# Nanobody designs against a Tistrella thioesterase

Target, a thioesterase from Tistrella (possibly one domain of it): MTAAPDHLPVQEGIVSMHPFVVRRTARWSDCDPAGVVYAGRFPLYMLDACHLFGEHVLKPALPPGISHRAPGKGIEMEFLSPLWPGDVFDIEIHPGGAGAHTTHLLIAARRADDGRPVFIGRVSSIRVSDEDRTVTMPVPPALCAVLDDQAARSGPLPEILHKLSPATRFAKG

Starting nanobody, numbered sequentially along the chain: DVQLQESGGGLVQAGGSLRLSCAASGSIEEFSSLGWWRQAPGKEREFVARIINLTPIELADSVKGRFTISIDSAENTLALQMNRLKPEDTAVYYCFARDEYPYWGQGTQVTVSS

All structures were computed, and each change in binding reflects how a model rated the predicted interface, not a measurement.

## 1. Tyr101Asn

With Tyr101Asn in CDR3, the design scored about level with its parent, the starting nanobody. The tyrosine had rested on the target's Gly96, Gly97 and Pro166, whereas asparagine hydrogen-bonded to the side chain and backbone of target Ser165. The polar contacts apparently made up for the lost packing, and the parent stayed unchanged.

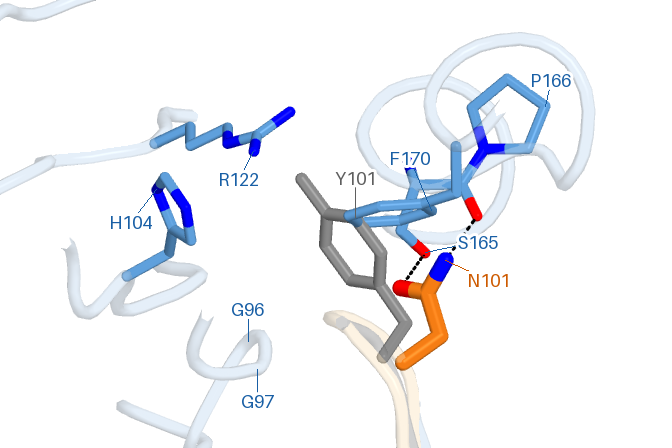
Tyr101Asn near target Gly96, Gly97, Ser165 and Pro166, with the old side chain gray, the new one orange and target residues blue. Dashes in these pictures mark polar contacts in a single prediction; the text follows the consensus of the predictions, so the two can differ.

## 2. Glu100Asp/Pro102Tyr

The CDR3 pair Glu100Asp/Pro102Tyr was predicted to bind more tightly and became the parent. Pro102 had only grazed the target. In a shifted pose, Tyr102 lay across target Pro95, Gly96, Gly97 and Ala151, hydrogen-bonding to Asp148 and the Leu147 backbone. The shorter acid at 100 kept a hydrogen bond to target His104 and added others to Gly99, Thr102 and Arg122. Both positions gained contacts, so neither swap could be credited alone.

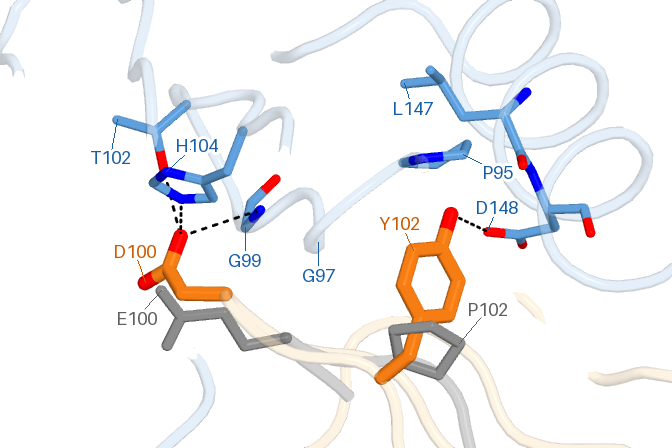
Glu100Asp/Pro102Tyr with target Pro95, Gly97, Gly99, Thr102, His104, Leu147 and Asp148.

## 3. Tyr101Trp

Tyr101Trp scored far above the parent and was carried forward. The tyrosine had been touching target Arg122, Ser165 and Pro166. As the pose adjusted, tryptophan kept the last two and reached Leu106, Leu157, His162 and Leu164. Its larger ring probably filled this leucine-rich patch well enough to outweigh the loss of the binder's Asp100 bonds to target Thr102 and Arg122.

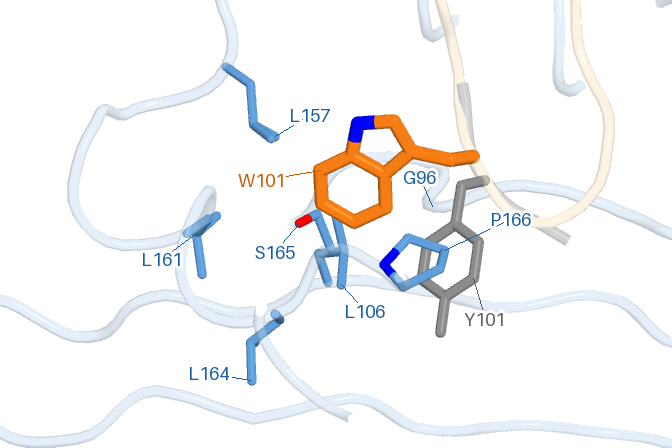
Tyr101Trp among target Leu106, Leu157, Leu164, Ser165 and Pro166.

## 4. Asn53Met

Asn53Met, in CDR2, left predicted binding essentially unchanged and was not kept. Neither side chain made lasting contact with the target, so methionine's extra nonpolar surface seemed to go unused. Nearby, the binder's Thr55 took over from Ile52 in touching target Pro141.

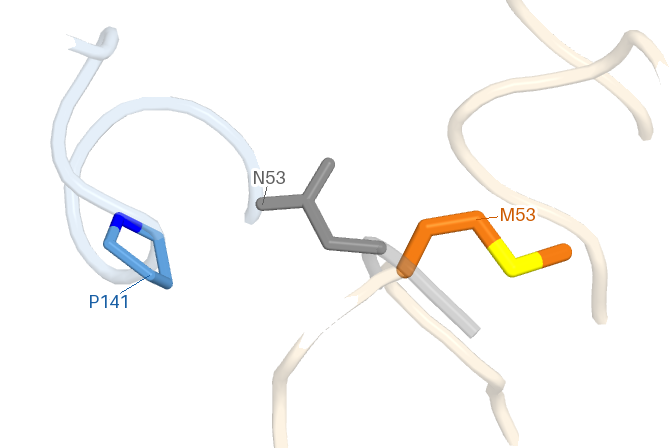
Asn53Met and target Pro141.

## 5. Arg98Gly/Tyr102Lys

The calculation strongly disfavored Arg98Gly/Tyr102Lys. In the parent, both CDR3 residues had engaged target Asp148, the arginine through a salt bridge and the tyrosine through a hydrogen bond, and both had packed against Gly97. The variant could not be placed reliably on the target, so its contacts were unknown. Removing both supports may have unsettled the loop, though their separate costs could not be told apart.

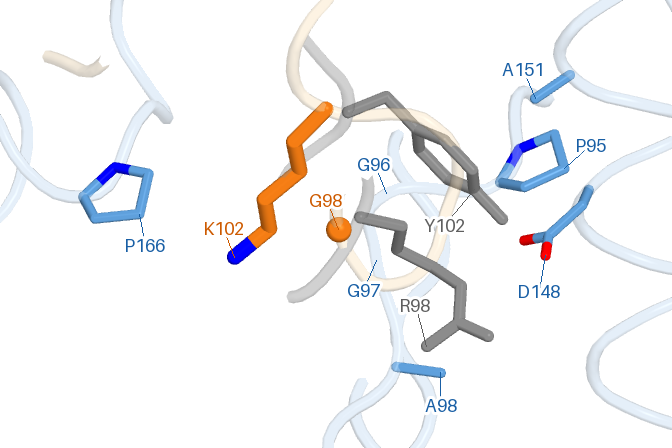
Arg98Gly/Tyr102Lys laid onto the parent's pose, with target Pro95, Gly97, Ala98, Asp148 and Ala151.

## 6. Ser32Val

After the CDR1 swap Ser32Val, the nanobody was predicted to bind much more weakly. Serine had only brushed the target loop from Ala98 to Ala100, and valine packed against Gly99 in that loop. A branched, nonpolar side chain may fit poorly so close to the target backbone, but the contacts did not explain the size of the drop.

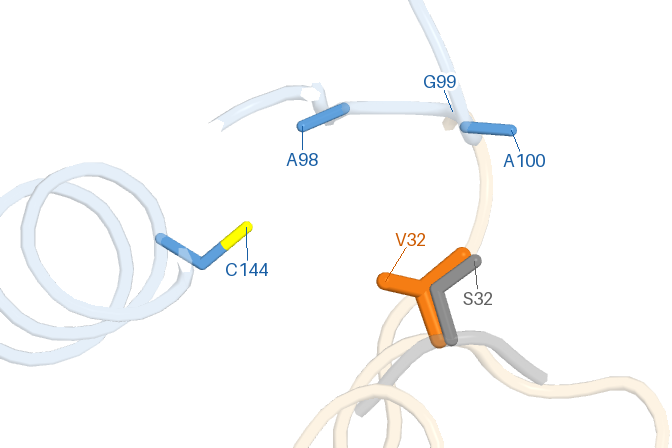
Ser32Val beside target Ala98, Gly99 and Ala100.

## 7. Asp100Tyr

Asp100Tyr fell far below the parent. The aspartate had hydrogen-bonded to target His104 and the Gly99 backbone, while tyrosine made neither bond and leaned on target Phe170 instead. The binder's Arg98 also lost its hold on target Gly97 and Ala98. An aromatic contact appeared to be a poor trade for a compact polar group that helped seat CDR3.

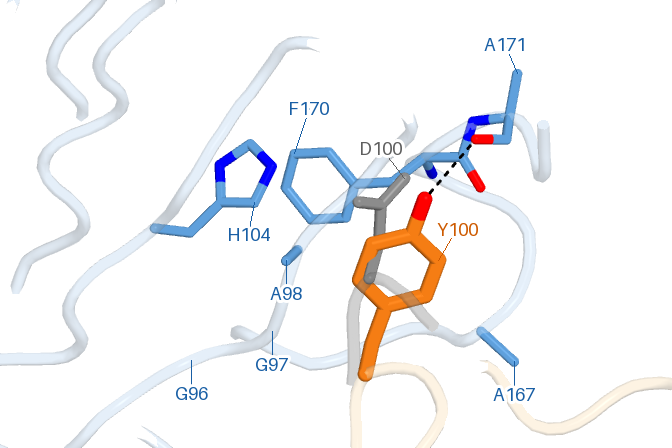
Asp100Tyr with target Gly97, Ala98, His104 and Phe170.

## 8. Asp100Glu/Trp101Phe

Predicted binding was much weaker with Asp100Glu/Trp101Phe. Glutamate still bonded to target His104 but no longer to Gly99. Phenylalanine lay along target Ser165 to Thr168, missing the leucines and His162 that tryptophan had reached, and the binder's Ile52 came away from target Pro141 and Cys144. Each swap preserved the general chemistry, which suggested that exact size mattered at one or both positions.

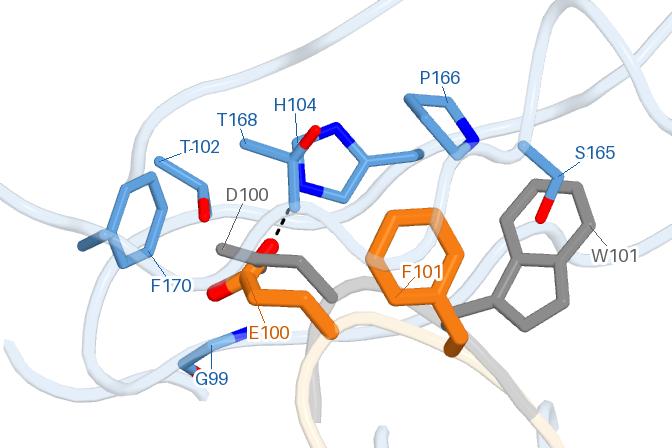
Asp100Glu/Trp101Phe near target Gly99, His104, Ser165, Pro166 and Thr168.

## 9. Ser32Asp/Tyr102Met

Ser32Asp/Tyr102Met was heavily disfavored by the calculation. Asp32, like the serine, made only glancing contact with the target. Methionine retained packing on target Pro95, Gly97 and Ala151 but had no hydroxyl to replace tyrosine's bonds to Leu147 and Asp148. The binder's Asp100 also let go of target His104. These lost bonds offered one explanation, although the new charge at 32 may have contributed.

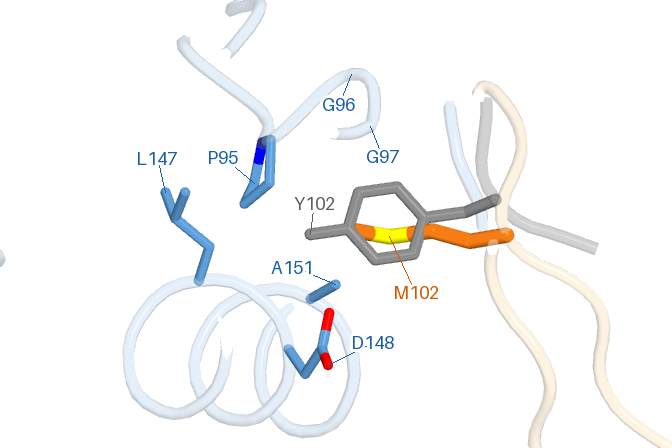
Tyr102Met with target Pro95, Gly97, Leu147, Asp148 and Ala151.

## 10. Trp101Gln

The Trp101Gln design scored far below the parent. Glutamine exchanged all of tryptophan's packing for a hydrogen bond to target Ser165, and the binder's Asp100 lost target His104. Asparagine had made a similar contact in design 1 at no cost, but it had replaced a tyrosine that never reached the leucines. The penalty here probably came from leaving that patch empty.

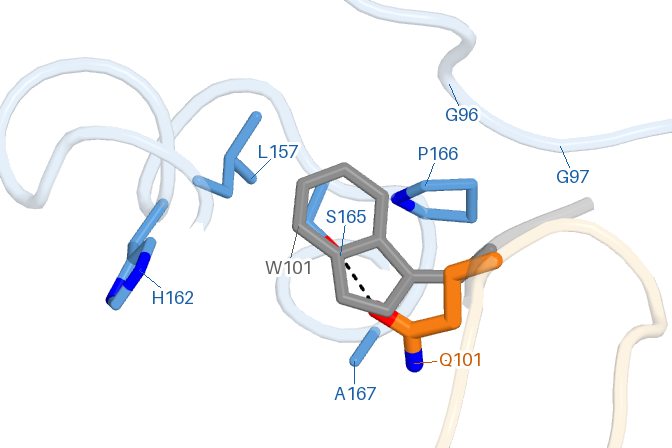
Trp101Gln near target Leu157, His162, Ser165 and Pro166.

## 11. Asn53Phe

Asn53Phe was predicted to bind more weakly than the parent. Where asparagine had no lasting contact, the ring just skimmed target Pro141, and the binder's Thr55 again replaced Ile52 against that proline. The same exchange had been harmless with methionine, so the contacts left this decline unexplained.

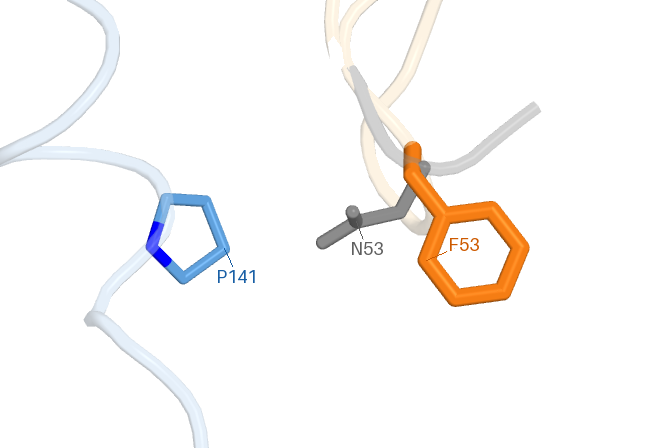
Asn53Phe and target Pro141.

## 12. Tyr102Leu

With Tyr102Leu, the design dropped far below the parent. Of tyrosine's partners, leucine kept only target Ala151, losing the Pro95 to Gly97 strand and the hydrogen bonds to Leu147 and Asp148. The pose moved, and the binder's Arg98 left target Gly97 and Ala98 to bond with Gly96. A new salt bridge from binder Arg50 to target Asp148 did not compensate. Hydrophobicity alone seemed insufficient at 102.

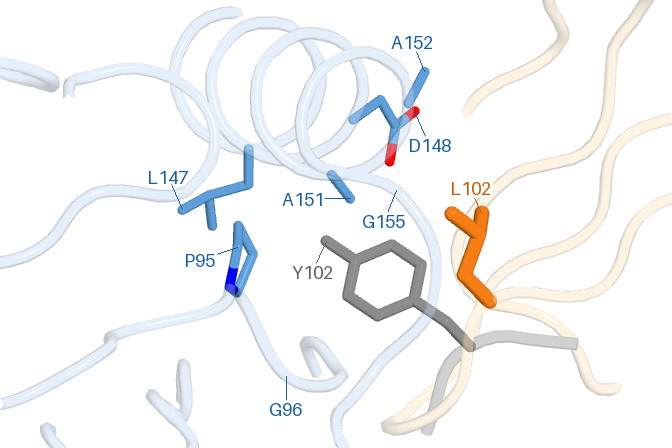
Tyr102Leu with target Pro95, Gly96, Leu147, Asp148 and Ala151.

## 13. Ile52Val/Asp99Gln

Ile52Val/Asp99Gln was expected to bind much more weakly. In CDR2, Ile52 had packed on Pro141, Cys144 and Ala145 of a target helix, and the shorter valine hardly reached the first two. In CDR3, Gln99 preserved the backbone hydrogen bond to target Ala98, but the neighboring Asp100 lost target Gly99 and His104. Looser helix packing, a disturbed CDR3 or both could have been responsible.

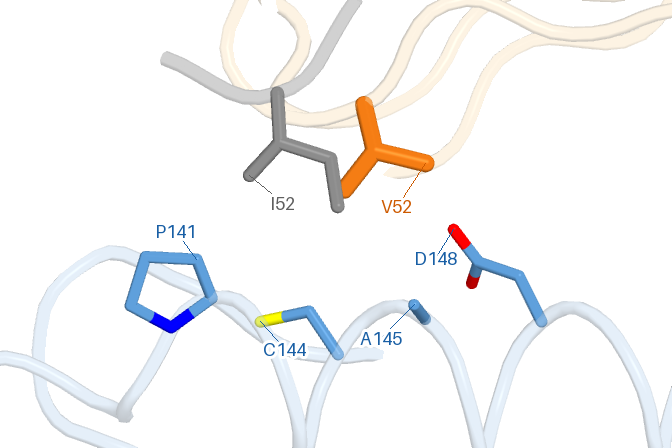
Ile52Val against target Pro141, Cys144 and Ala145.

## 14. Arg98Asn

The calculation favored Arg98Asn, which became the new parent. Asparagine gave up arginine's salt bridge to target Asp148 and its packing on Cys144, yet still hydrogen-bonded to Asp148 and the Ala98 backbone. The binder's Ser32 gained a bond to that backbone, Asp100 took over Asp99's bond to it, and Pro56 met target Pro141. The shorter side chain may have let the loops settle more snugly, with no need for a positive charge.

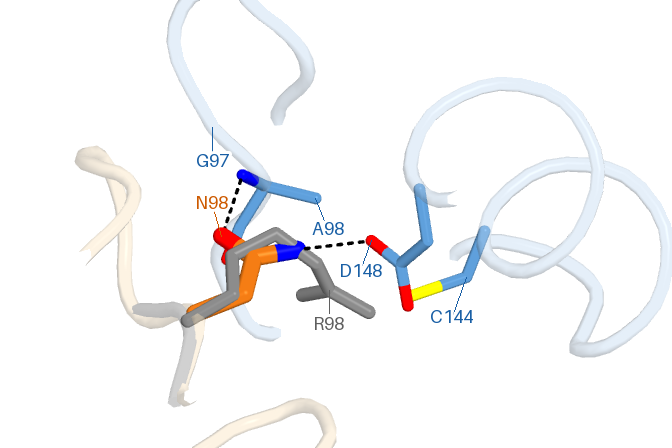
Arg98Asn with target Gly97, Ala98, Cys144 and Asp148.

## 15. Tyr102Arg

Tyr102Arg scored far below the new parent. Arginine covered much of tyrosine's footprint and formed a salt bridge with target Asp148. However, the bonds to the Leu147 and Asp148 backbone disappeared, along with backbone bonds from binder Trp101 to target Gly96 and from binder Asp100 to target Ala98. A flat, rigid ring with a hydroxyl probably positioned CDR3 better than a flexible charged chain did.

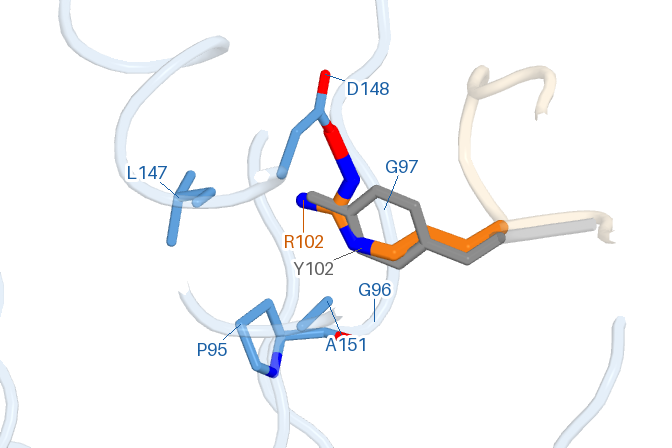
Tyr102Arg with target Pro95, Gly96, Gly97, Leu147, Asp148 and Ala151.

## 16. Ser32Gly

The model predicted weaker binding for Ser32Gly. Serine had been hydrogen-bonded to the target's Ala98 backbone, and glycine made no lasting contact. Together with the valine result, this suggested a position suited to a small side chain that can donate a hydrogen bond.

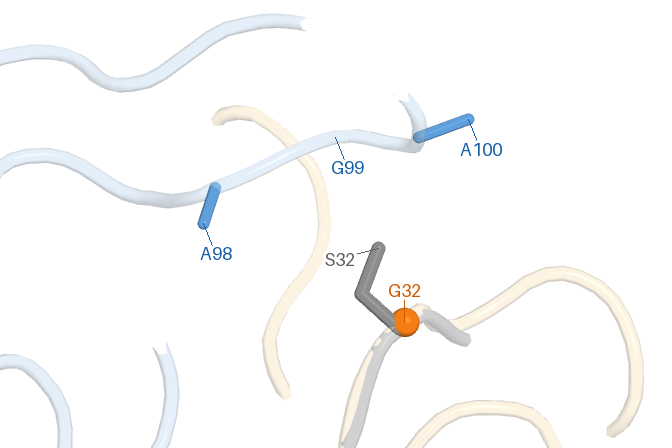
Ser32Gly beside target Ala98, Gly99 and Ala100.

## 17. Asn53Tyr

Asn53Tyr scored about the same as the parent and was not adopted. Asparagine had only grazed target Val139, whereas tyrosine packed on Val139, Pro141 and Cys144 and hydrogen-bonded to the Gly99 backbone. Why these added contacts brought no predicted gain was unclear.

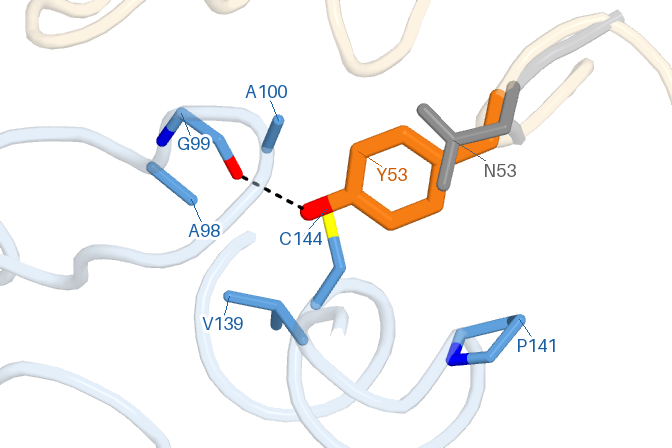
Asn53Tyr with target Gly99, Val139, Pro141 and Cys144.

## The final design

Design 14 was the best overall, carrying Arg98Asn/Glu100Asp/Tyr101Trp/Pro102Tyr, all in CDR3. It scored far above the starting nanobody, and its interface was modelled with confidence.

Final sequence: DVQLQESGGGLVQAGGSLRLSCAASGSIEEFSSLGWWRQAPGKEREFVARIINLTPIELADSVKGRFTISIDSAENTLALQMNRLKPEDTAVYYCFANDDWYYWGQGTQVTVSS

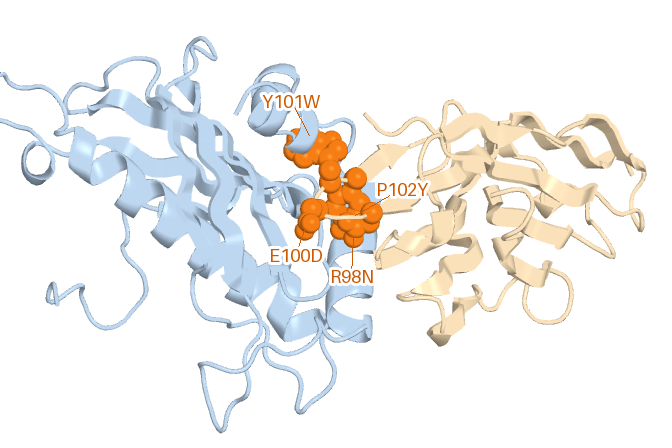
The whole final complex, with the target pale blue, the nanobody pale orange and the side chains that differ from the start as orange spheres.

## What the predictions favored on this target

The predictions favored a CDR3 fitted closely along target Pro95 to Gly99, with two aromatic anchors. Binder position 101 did best with tryptophan, which reached target Leu106, Leu157, His162 and Leu164. Position 102 did best with tyrosine, which combined flat packing with hydrogen bonds to target Leu147 and Asp148.

Around those anchors, short polar side chains were preferred: asparagine at 98 for target Ala98 and Asp148, aspartate at 100 for target Gly99, Thr102 and His104, and serine at 32 for the target's Ala98 backbone.

The target helix from Pro141 to Ala152 provided the other main contact surface. The binder's Ile52, Pro56, Phe96, Trp37 and Trp104 packed along it, while Ser33 bonded to target Asp148 and Arg50 paired with target Asp149. Of these binder residues only Ile52 was varied, and only within a double swap, so their individual importance remained untested.

The calculation argued against smaller residues in place of Trp101, leucine or arginine at 102, a bulky ring at 100, and valine or glycine at 32. None of the larger side chains tried at 53 helped. Extra contacts or a new salt bridge did not guarantee tighter predicted binding, and many disfavored designs had loosened the hydrogen bonds holding CDR3 to the target.